Client: Which surface of the target does this minibinder cover? The target is a bacterial AraC-type arabinose-binding/dimerisation domain-containing protein.

Target sequence: MVTTYIDTTQCPRRELPGRQGEVAEIVDKNLCGAENVVGMLRWLGEGERFETESLGDRHQLIYFMEGDGVLTLENKKYPVSKGSGIYLGPSETAGIAQAGIAPVMLFHLIVRKEGKNAL

Starting binder: GRRVIEFSDPLERALELLLEALRRAKSDEEAERIVDAFLRYLERAREKAGPKGIFKDEDIEDELRELLEEFEREIS

In silico complex, binder last:
Amino acid sequence: MVTTYIDTTQCPRRELPGRQGEVAEIVDKNLCGAENVVGMLRWLGEGERFETESLGDRHQLIYFMEGDGVLTLENKKYPVSKGSGIYLGPSETAGIAQAGIAPVMLFHLIVRKEGKNAL
Amino acid sequence: GRRVIEFSDPLERALELLLEALRRAKSDEEAERIVDAFLRYLERAREKAGPKGIFKDEDIEDELRELLEEFEREIS
Repeated sequence: MVTTYIDTTQCPRRELPGRQGEVAEIVDKNLCGAENVVGMLRWLGEGERFETESLGDRHQLIYFMEGDGVLTLENKKYPVSKGSGIYLGPSETAGIAQAGIAPVMLFHLIVRKEGKNAL
Repeated sequence: GRRVIEFSDPLERALELLLEALRRAKSDEEAERIVDAFLRYLERAREKAGPKGIFKDEDIEDELRELLEEFEREIS
């Protein structure tokens, strides 16, 4: 069970400005030994949302663990809920918002993988 | 407490395997290999999800299980 290995009791919880919900880093070099991987739990209540960064060296997983939400991909909205997920490759972005009644909890994994770039 | 266990077993298991393998990695090179294998798993899962790329565990469970077996082999 994925949620049984996610322990946030010792991880700092931060409220993000701009109604972006709360975040707790639960996977980093101290927890998994990899310096290019960050895993976060994110909580979105009513009216809260965030957008992923558009960077050419990021690979991302967004996996909905609880609640009801909406993914925005290239200005189109897709309803999502527990068990929904999306992989975002380099330079791809998504907007994520809580929708409906149930607050969202999701796992957000970011992998930085430097690929060959021009400069 | 116990969490909801109705999530997709293959994706949840893949995440567990990723984290367990990374904790046990003995070098930066091994960790990078494990991460690369997991990214391949995610890319293939997106291909199975169809044109919009949003997957729902219950809709592609068999495909995700096949991909999980490949991921397990790559990191074993």

Consultant: It covers a largely hydrophobic face of strands, including target L61, Y63, Y87, F107 and L109, with charged E92 and K113 in adjoining loops. Two binder helices lie across this face, and the loop after them runs along target G83 to I86. Every structure and outcome here is computed from a predicted interface, not measured.

Client: What does L11I+E16I do?

Consultant: In the first helix, L11 rests on target Y63 and E16 on target Y5. The mutant is predicted to boost binding and becomes the parent sequence. I11 keeps Y63, I16 meets target T4, and binder L15 gains target L61. The helix may seat more snugly, though neither mutation can be credited alone.

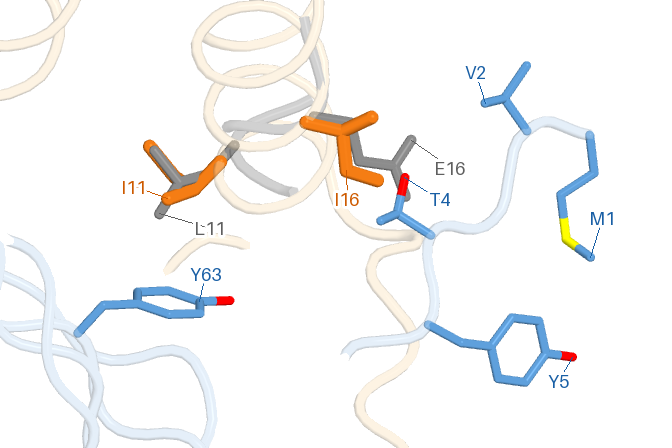
L11I+E16I near target T4, Y5 and Y63, with old side chains gray, new ones orange and target residues blue. Here and below, any dashes link polar atoms that lie close in one sampled model; a bond that most other predictions lack is treated as absent in the text.

Client: And E32Y+D36Y?

Consultant: Both acids, on the second helix, form salt bridges with target K113. The pair is far inferior by the score, and the binder cannot be placed reliably. Tyrosine lacks their negative charge, so losing the pairing with lysine is a likely cause.

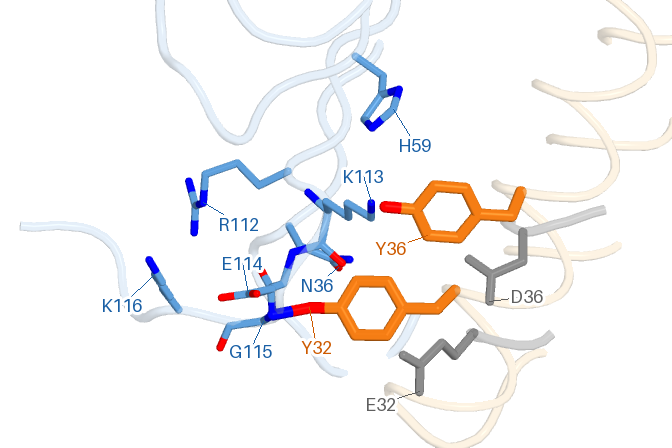
E32Y+D36Y beside target N36, H59 and K113.

Client: What about R3Q+E20V?

Consultant: R3, in the opening loop, grazes target I6 to T9, while first-helix E20 brushes target V2 and T4. Predicted binding is about level, so the parent sequence stays. Q3 hydrogen-bonds to target T8 through its backbone, and V20 has no stable partner. Probably neither old side chain contributes much here.

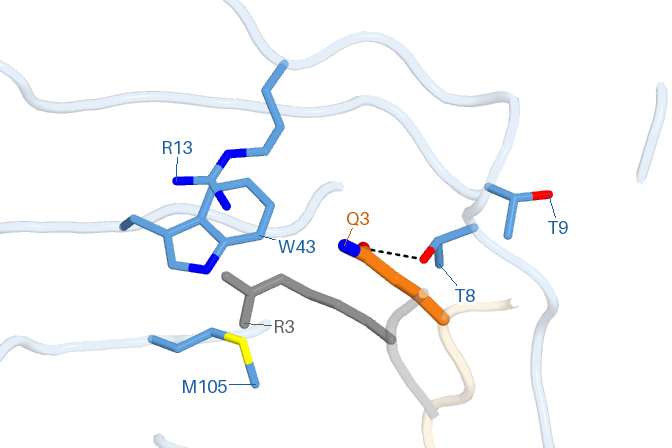
R3Q near target T8, T9 and M105.

Client: How does F55H+D57E fare?

Consultant: Loop residue F55 lies against target Y63, G85 and I86, with a backbone bond to G85. D57, on the third helix, hydrogen-bonds to target Y63 and the G83 backbone. The mutant is predicted to diminish binding greatly. The binder sits differently, and neither new residue holds a contact. Polar histidine may suit the phenylalanine's hydrophobic site poorly.

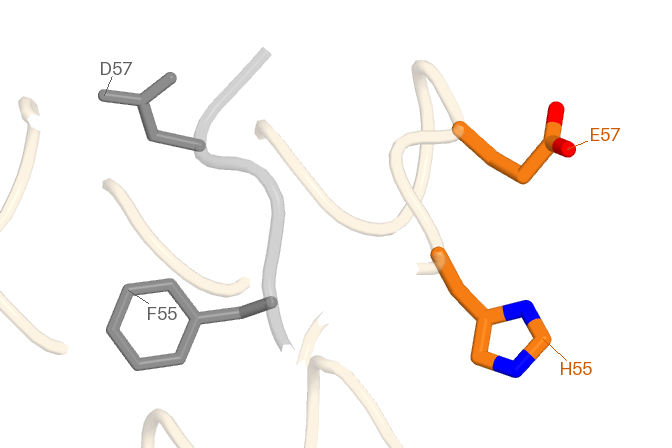
F55H+D57E, with the old binder overlaid on the new pose.

Client: What happens with R23K+G53N?

Consultant: First-helix R23 leans on target L31, and loop residue G53 skims target G85 and I86. This is inferior by the score. Both replacements make only glancing contacts, binder I54 loses target L73, and binder D57 loses its hydrogen bonds. Glycine's flexibility may help this loop settle, though R23K could also matter.

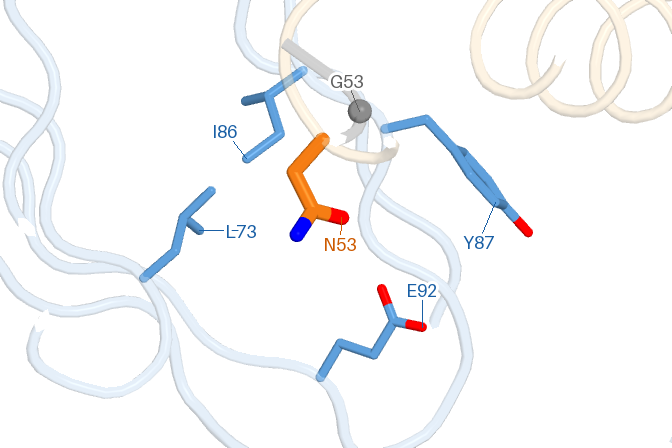
G53N among target L73, I86, Y87 and E92.

Client: And I11H+R46K?

Consultant: I11 touches target Y63. Second-helix R46 lies on target Y87, bonds to its backbone and forms a salt bridge with target E92. Predicted binding is sharply diminished, with no dependable pose. Lysine keeps the charge but may not reproduce arginine's hydrogen bonds, and histidine makes a hydrophobic contact more polar.

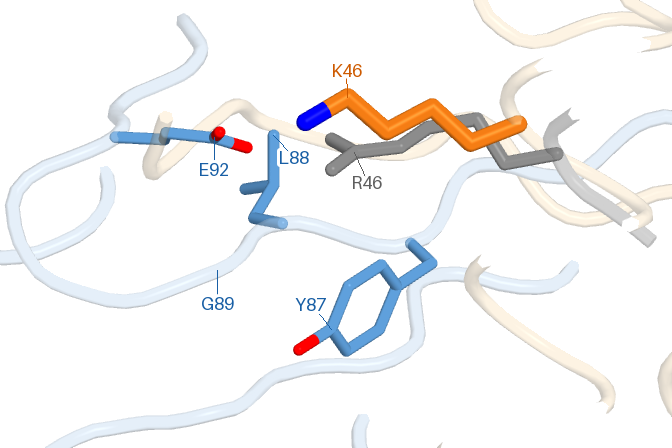
R46K overlaid on the earlier pose, near target Y87 and E92.

Client: What comes of V35Y+F38E?

Consultant: On the second helix, V35 lightly meets target V37 and V111, and F38 covers target L109. The score rates this far inferior. Y35 reaches target H59, Y87 and their neighbours, and E38 bonds to target Y63, but the binder shifts and its first helix loses contacts with target L61, V27 and C32. Added bulk and charge seem to buy new contacts at the expense of the original fit.

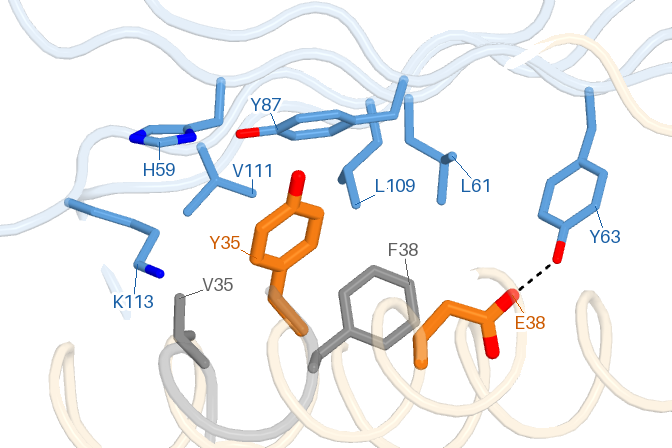
V35Y+F38E with target H59, Y63, Y87 and L109.

Client: How about R3T+F7V+D57L?

Consultant: R3 grazes the target around T8, F7 sits on target I6, and D57 bonds to target Y63 and G83. Together the mutations are predicted to diminish binding heavily. T3 gains a backbone bond to T8, V7 moves to target T4, and L57 keeps the G83 bond but cannot hydrogen-bond to Y63. Losing that polar link or the aromatic ring could be responsible.

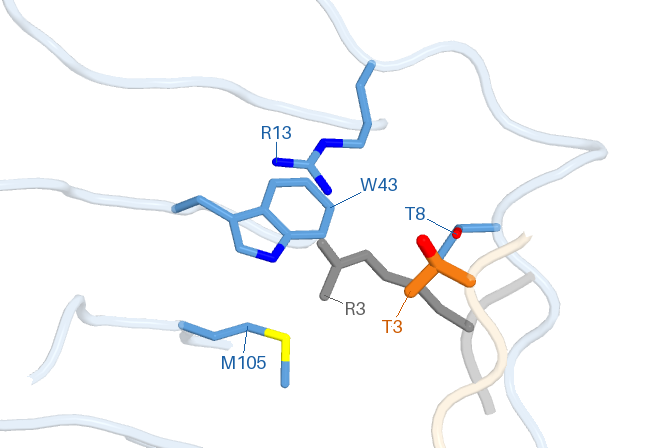
R3T near target T8, R13, W43 and M105.

Client: What does I16L+I54M do?

Consultant: I16 contacts target T4, and loop residue I54 nestles among target L71, L73 and Y78. The mutant is far inferior by the score. Both replacements keep those partners, with L16 adding target I6 and M54 target I86. However, binder F55 loses I86, and R46 loses its bond to the target Y87 backbone, so methionine may be crowding its neighbours.

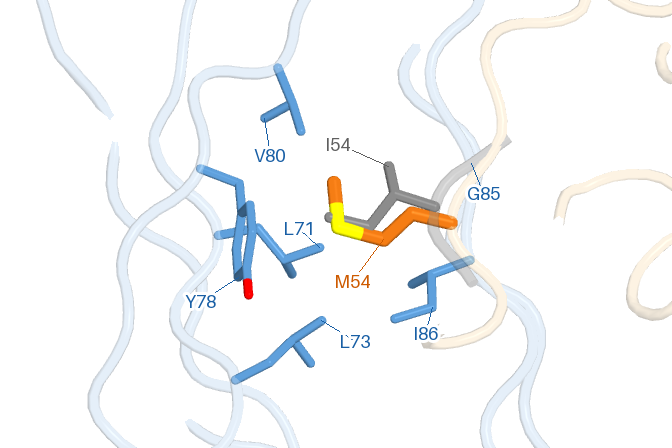
I54M among target L71, L73, Y78 and I86.

Client: And R2P+V35I+E43R?

Consultant: R2 brushes target T9, V35 only skims target V37 and V111, and second-helix E43 lies against target Y87 and hydrogen-bonds to it. This combination is predicted to boost binding, and all three mutations carry forward. I35 now presses on V37, R43 stays on Y87 without the bond, and P2 makes only light contact. Isoleucine's extra methyl group may fill a small gap, but its effect is not isolated.

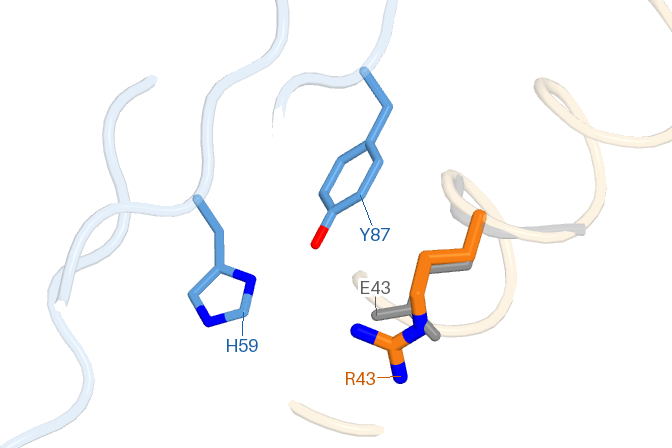
E43R beside target H59 and Y87.

Client: What about L18M+R46I?

Consultant: First-helix L18 just reaches target L109, while R46 holds target Y87 and E92. By the score, the result is far inferior. The binder adopts another pose, with M18 against L109 and I46 merely near target L119. Isoleucine can supply neither arginine's salt bridge nor its side-chain hydrogen bond, which plausibly removes an anchor.

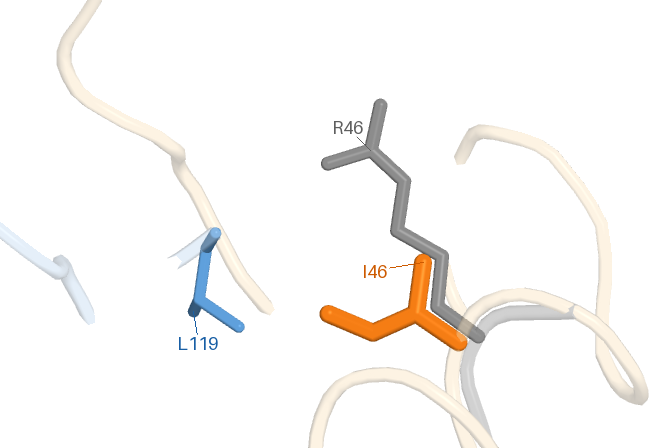
R46I near target L119, with the old binder overlaid on the new pose.

Client: How does I5F+Y41F fare?

Consultant: I5, in the opening loop, loosely contacts target residues including I6 and M65, and second-helix Y41 has no consistent target partner. The mutant is superior by the score and becomes the parent sequence. F5 fits against target I6, M65 and F107, binder D9 gains a bond to target Y63, and F41 stays off the interface. The ring at position 5 may fill a hydrophobic patch, though Y41F could act within the binder.

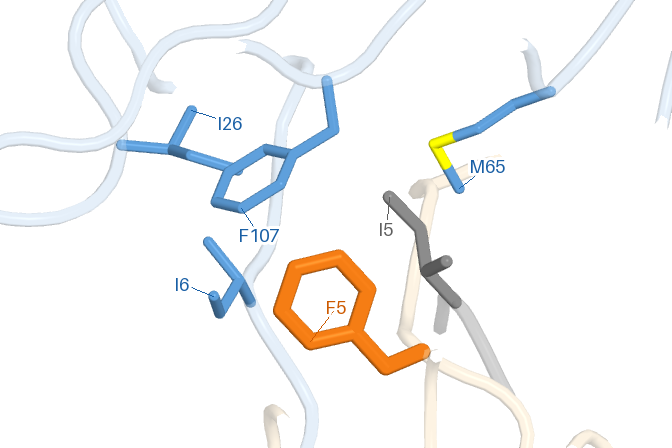
I5F with target I6, I26, M65 and F107, the old binder overlaid on the new pose.

Client: What happens with G1L+I11Y?

Consultant: G1 grazes target T9, and I11 rests on target Y63. These mutations are predicted to diminish binding substantially. L1 stays peripheral, Y11 hardly reaches Y63, and the opening loop loses contacts with target V2, T3 and M105. A ring may fit position 11 less well than an aliphatic side chain.

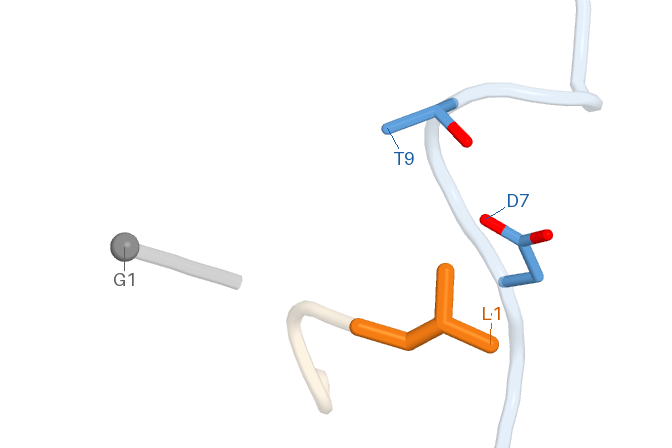
G1L near target D7 and T9, with the old binder overlaid on the new pose.

Client: And F5I+D36Q?

Consultant: F5 sits among target I6, M65 and F107, and D36 pairs with target K113. This mutant is far inferior by the score. I5 contacts target L41 instead, and neutral Q36 only brushes K113. The lost salt bridge is a reasonable suspect, echoing E32Y+D36Y, although the altered loop contacts may contribute.

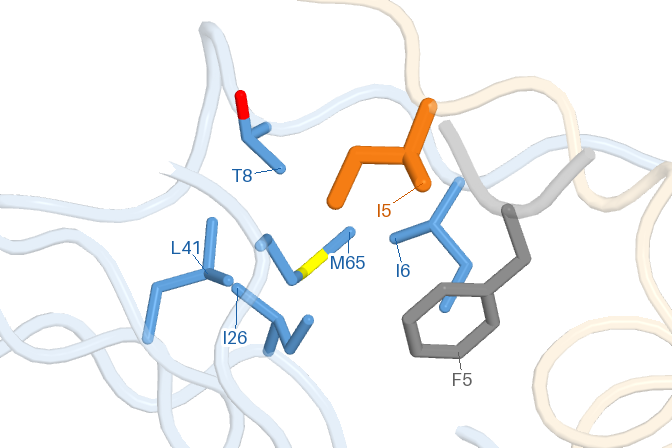
F5I near target I6, L41 and M65, with the old binder overlaid on the new pose.

Client: What comes of L19M+E20S?

Consultant: On the first helix, L19 touches target V27 and E20 hydrogen-bonds to target T4. The score is essentially unchanged, and neither mutation is kept. M19 retains V27 and adds target I6, while S20 loses the bond. Either that bond matters little or methionine makes up for it.

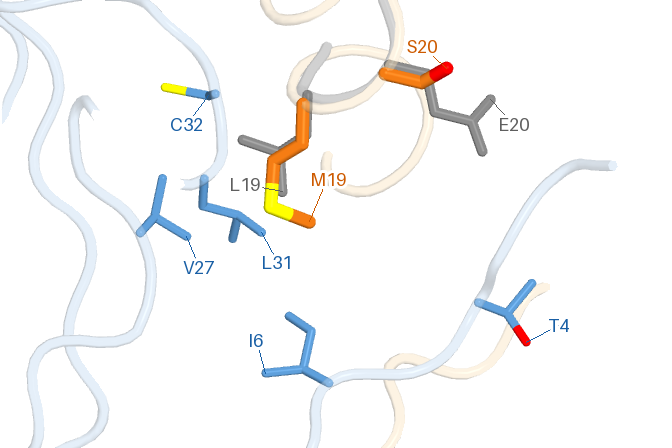
L19M+E20S near target T4, I6 and V27.

Client: How about R3F+D9S+R43A?

Consultant: R3 now lies on target T8 and M105, loop residue D9 bonds to target Y63, and R43 rests on target Y87. Predicted binding holds about steady, leaving the parent sequence in place. F3 makes lighter contact, S9 preserves the bond, and A43 still touches Y87. This suggests that none of the three charges is essential.

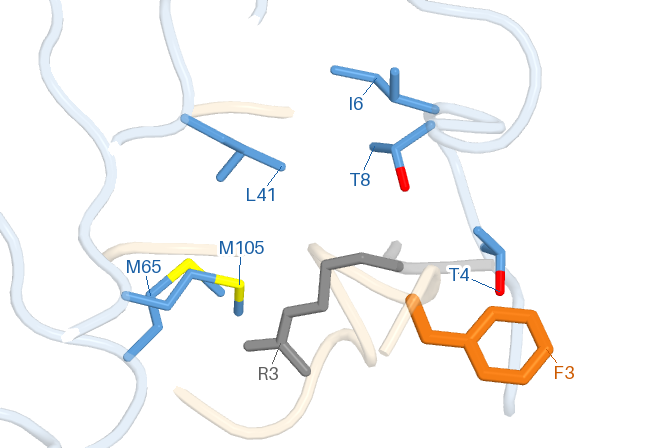
R3F near target T8, L41 and M105.

Client: What does R46Y+K52Q+I54Y do?

Consultant: R46 engages target Y87 and E92, K52 lies along target Y78, and I54 contacts target L71, L73 and Y78. The mutant is predicted to diminish binding severely, and no trustworthy pose emerges. Tyrosine removes the charge at 46 and may be too bulky at 54, but the three effects cannot be separated.

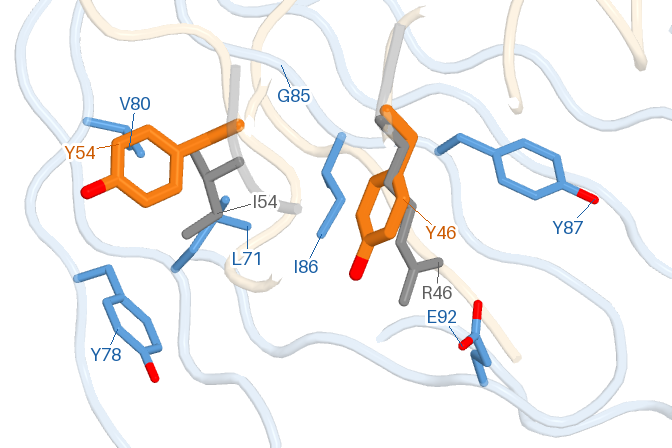
R46Y+I54Y overlaid on the earlier pose, near target L71, Y78, Y87 and E92.

Client: And L15D+E20V+F55Q?

Consultant: L15 covers target L61 and F107, E20 bonds to target T4, and F55 lies over target L61, Y63, G85 and I86. The score marks this far inferior, and the binder's placement is uncertain. Burying aspartate and glutamine in the hydrophobic centre is probably costly, whereas E20V also appears in an earlier, neutral mutant.

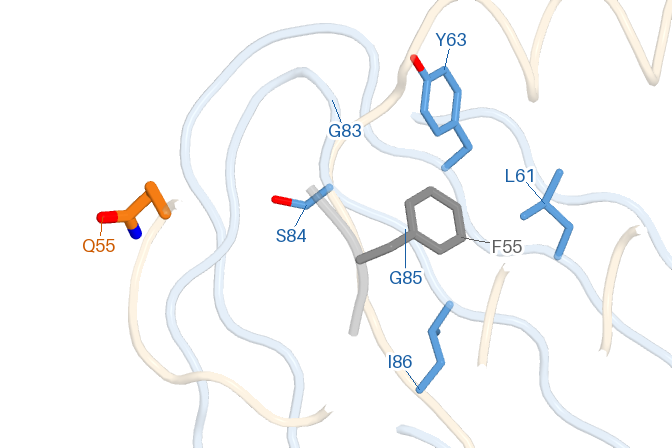
F55Q overlaid on the earlier pose, near target L61, Y63, G85 and I86.

Client: What about F5V+D57E?

Consultant: F5 contacts target I6, M65 and F107, and D57 bonds to target Y63 and G83. Predicted binding is much the same, so the parent sequence stands. V5 only skims target T4 and Y5, while E57 keeps both bonds and also leans on Y63. The ring at 5 thus seems dispensable, unless E57 compensates, and F55H becomes the likelier culprit in F55H+D57E.

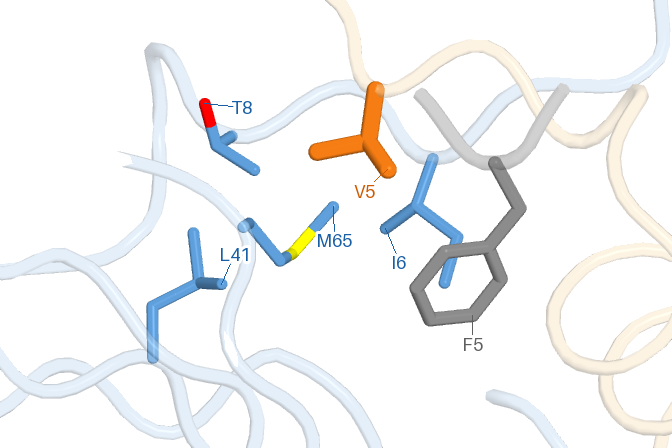
F5V near target I6, T8, L41 and M65, with the old binder overlaid on the new pose.

Client: Which design is best overall?

Consultant: The one carrying R2P+I5F+L11I+E16I+V35I+Y41F+E43R. It is far superior to the start by the score, and its interface is predicted with confidence.

Final binder: GPRVFEFSDPIERALILLLEALRRAKSDEEAERIIDAFLRFLRRAREKAGPKGIFKDEDIEDELRELLEEFEREIS

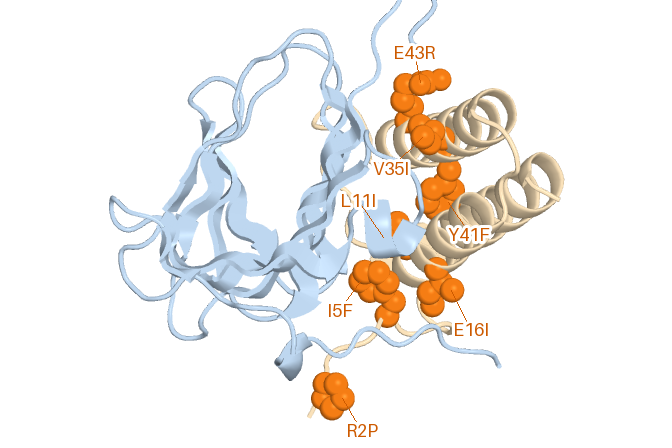
The final complex, with the target pale blue, the binder pale orange and side chains that differ from the start as orange spheres.

Client: What does this target want from a binder?

Consultant: The predictions favor a closely fitted hydrophobic centre: binder L15, F38, L39, L42 and F55 over the strands around target L61, Y87, F107 and L109. They also favor isoleucine at binder positions 11, 35 and 54, against target Y63, V37 and the L71, L73 and Y78 cluster respectively.

Around that centre, they favor binder R46 for target Y87 and E92, acids at 32 and 36 for target K113, and either aspartate or glutamate at 57 for target Y63. Phenylalanine at binder position 5 fits well without appearing essential, and positions 3, 9, 19, 20 and 43 tolerate some variety.

Because the mutations come in groups, individual roles remain inferences. Still, the predictions argue against polar or charged residues in the centre, rings or longer side chains at the three isoleucine sites, neutralizing the salt bridges, and disturbing the binder loop around G53. Extra contacts seem to be worth little when they displace the existing fit.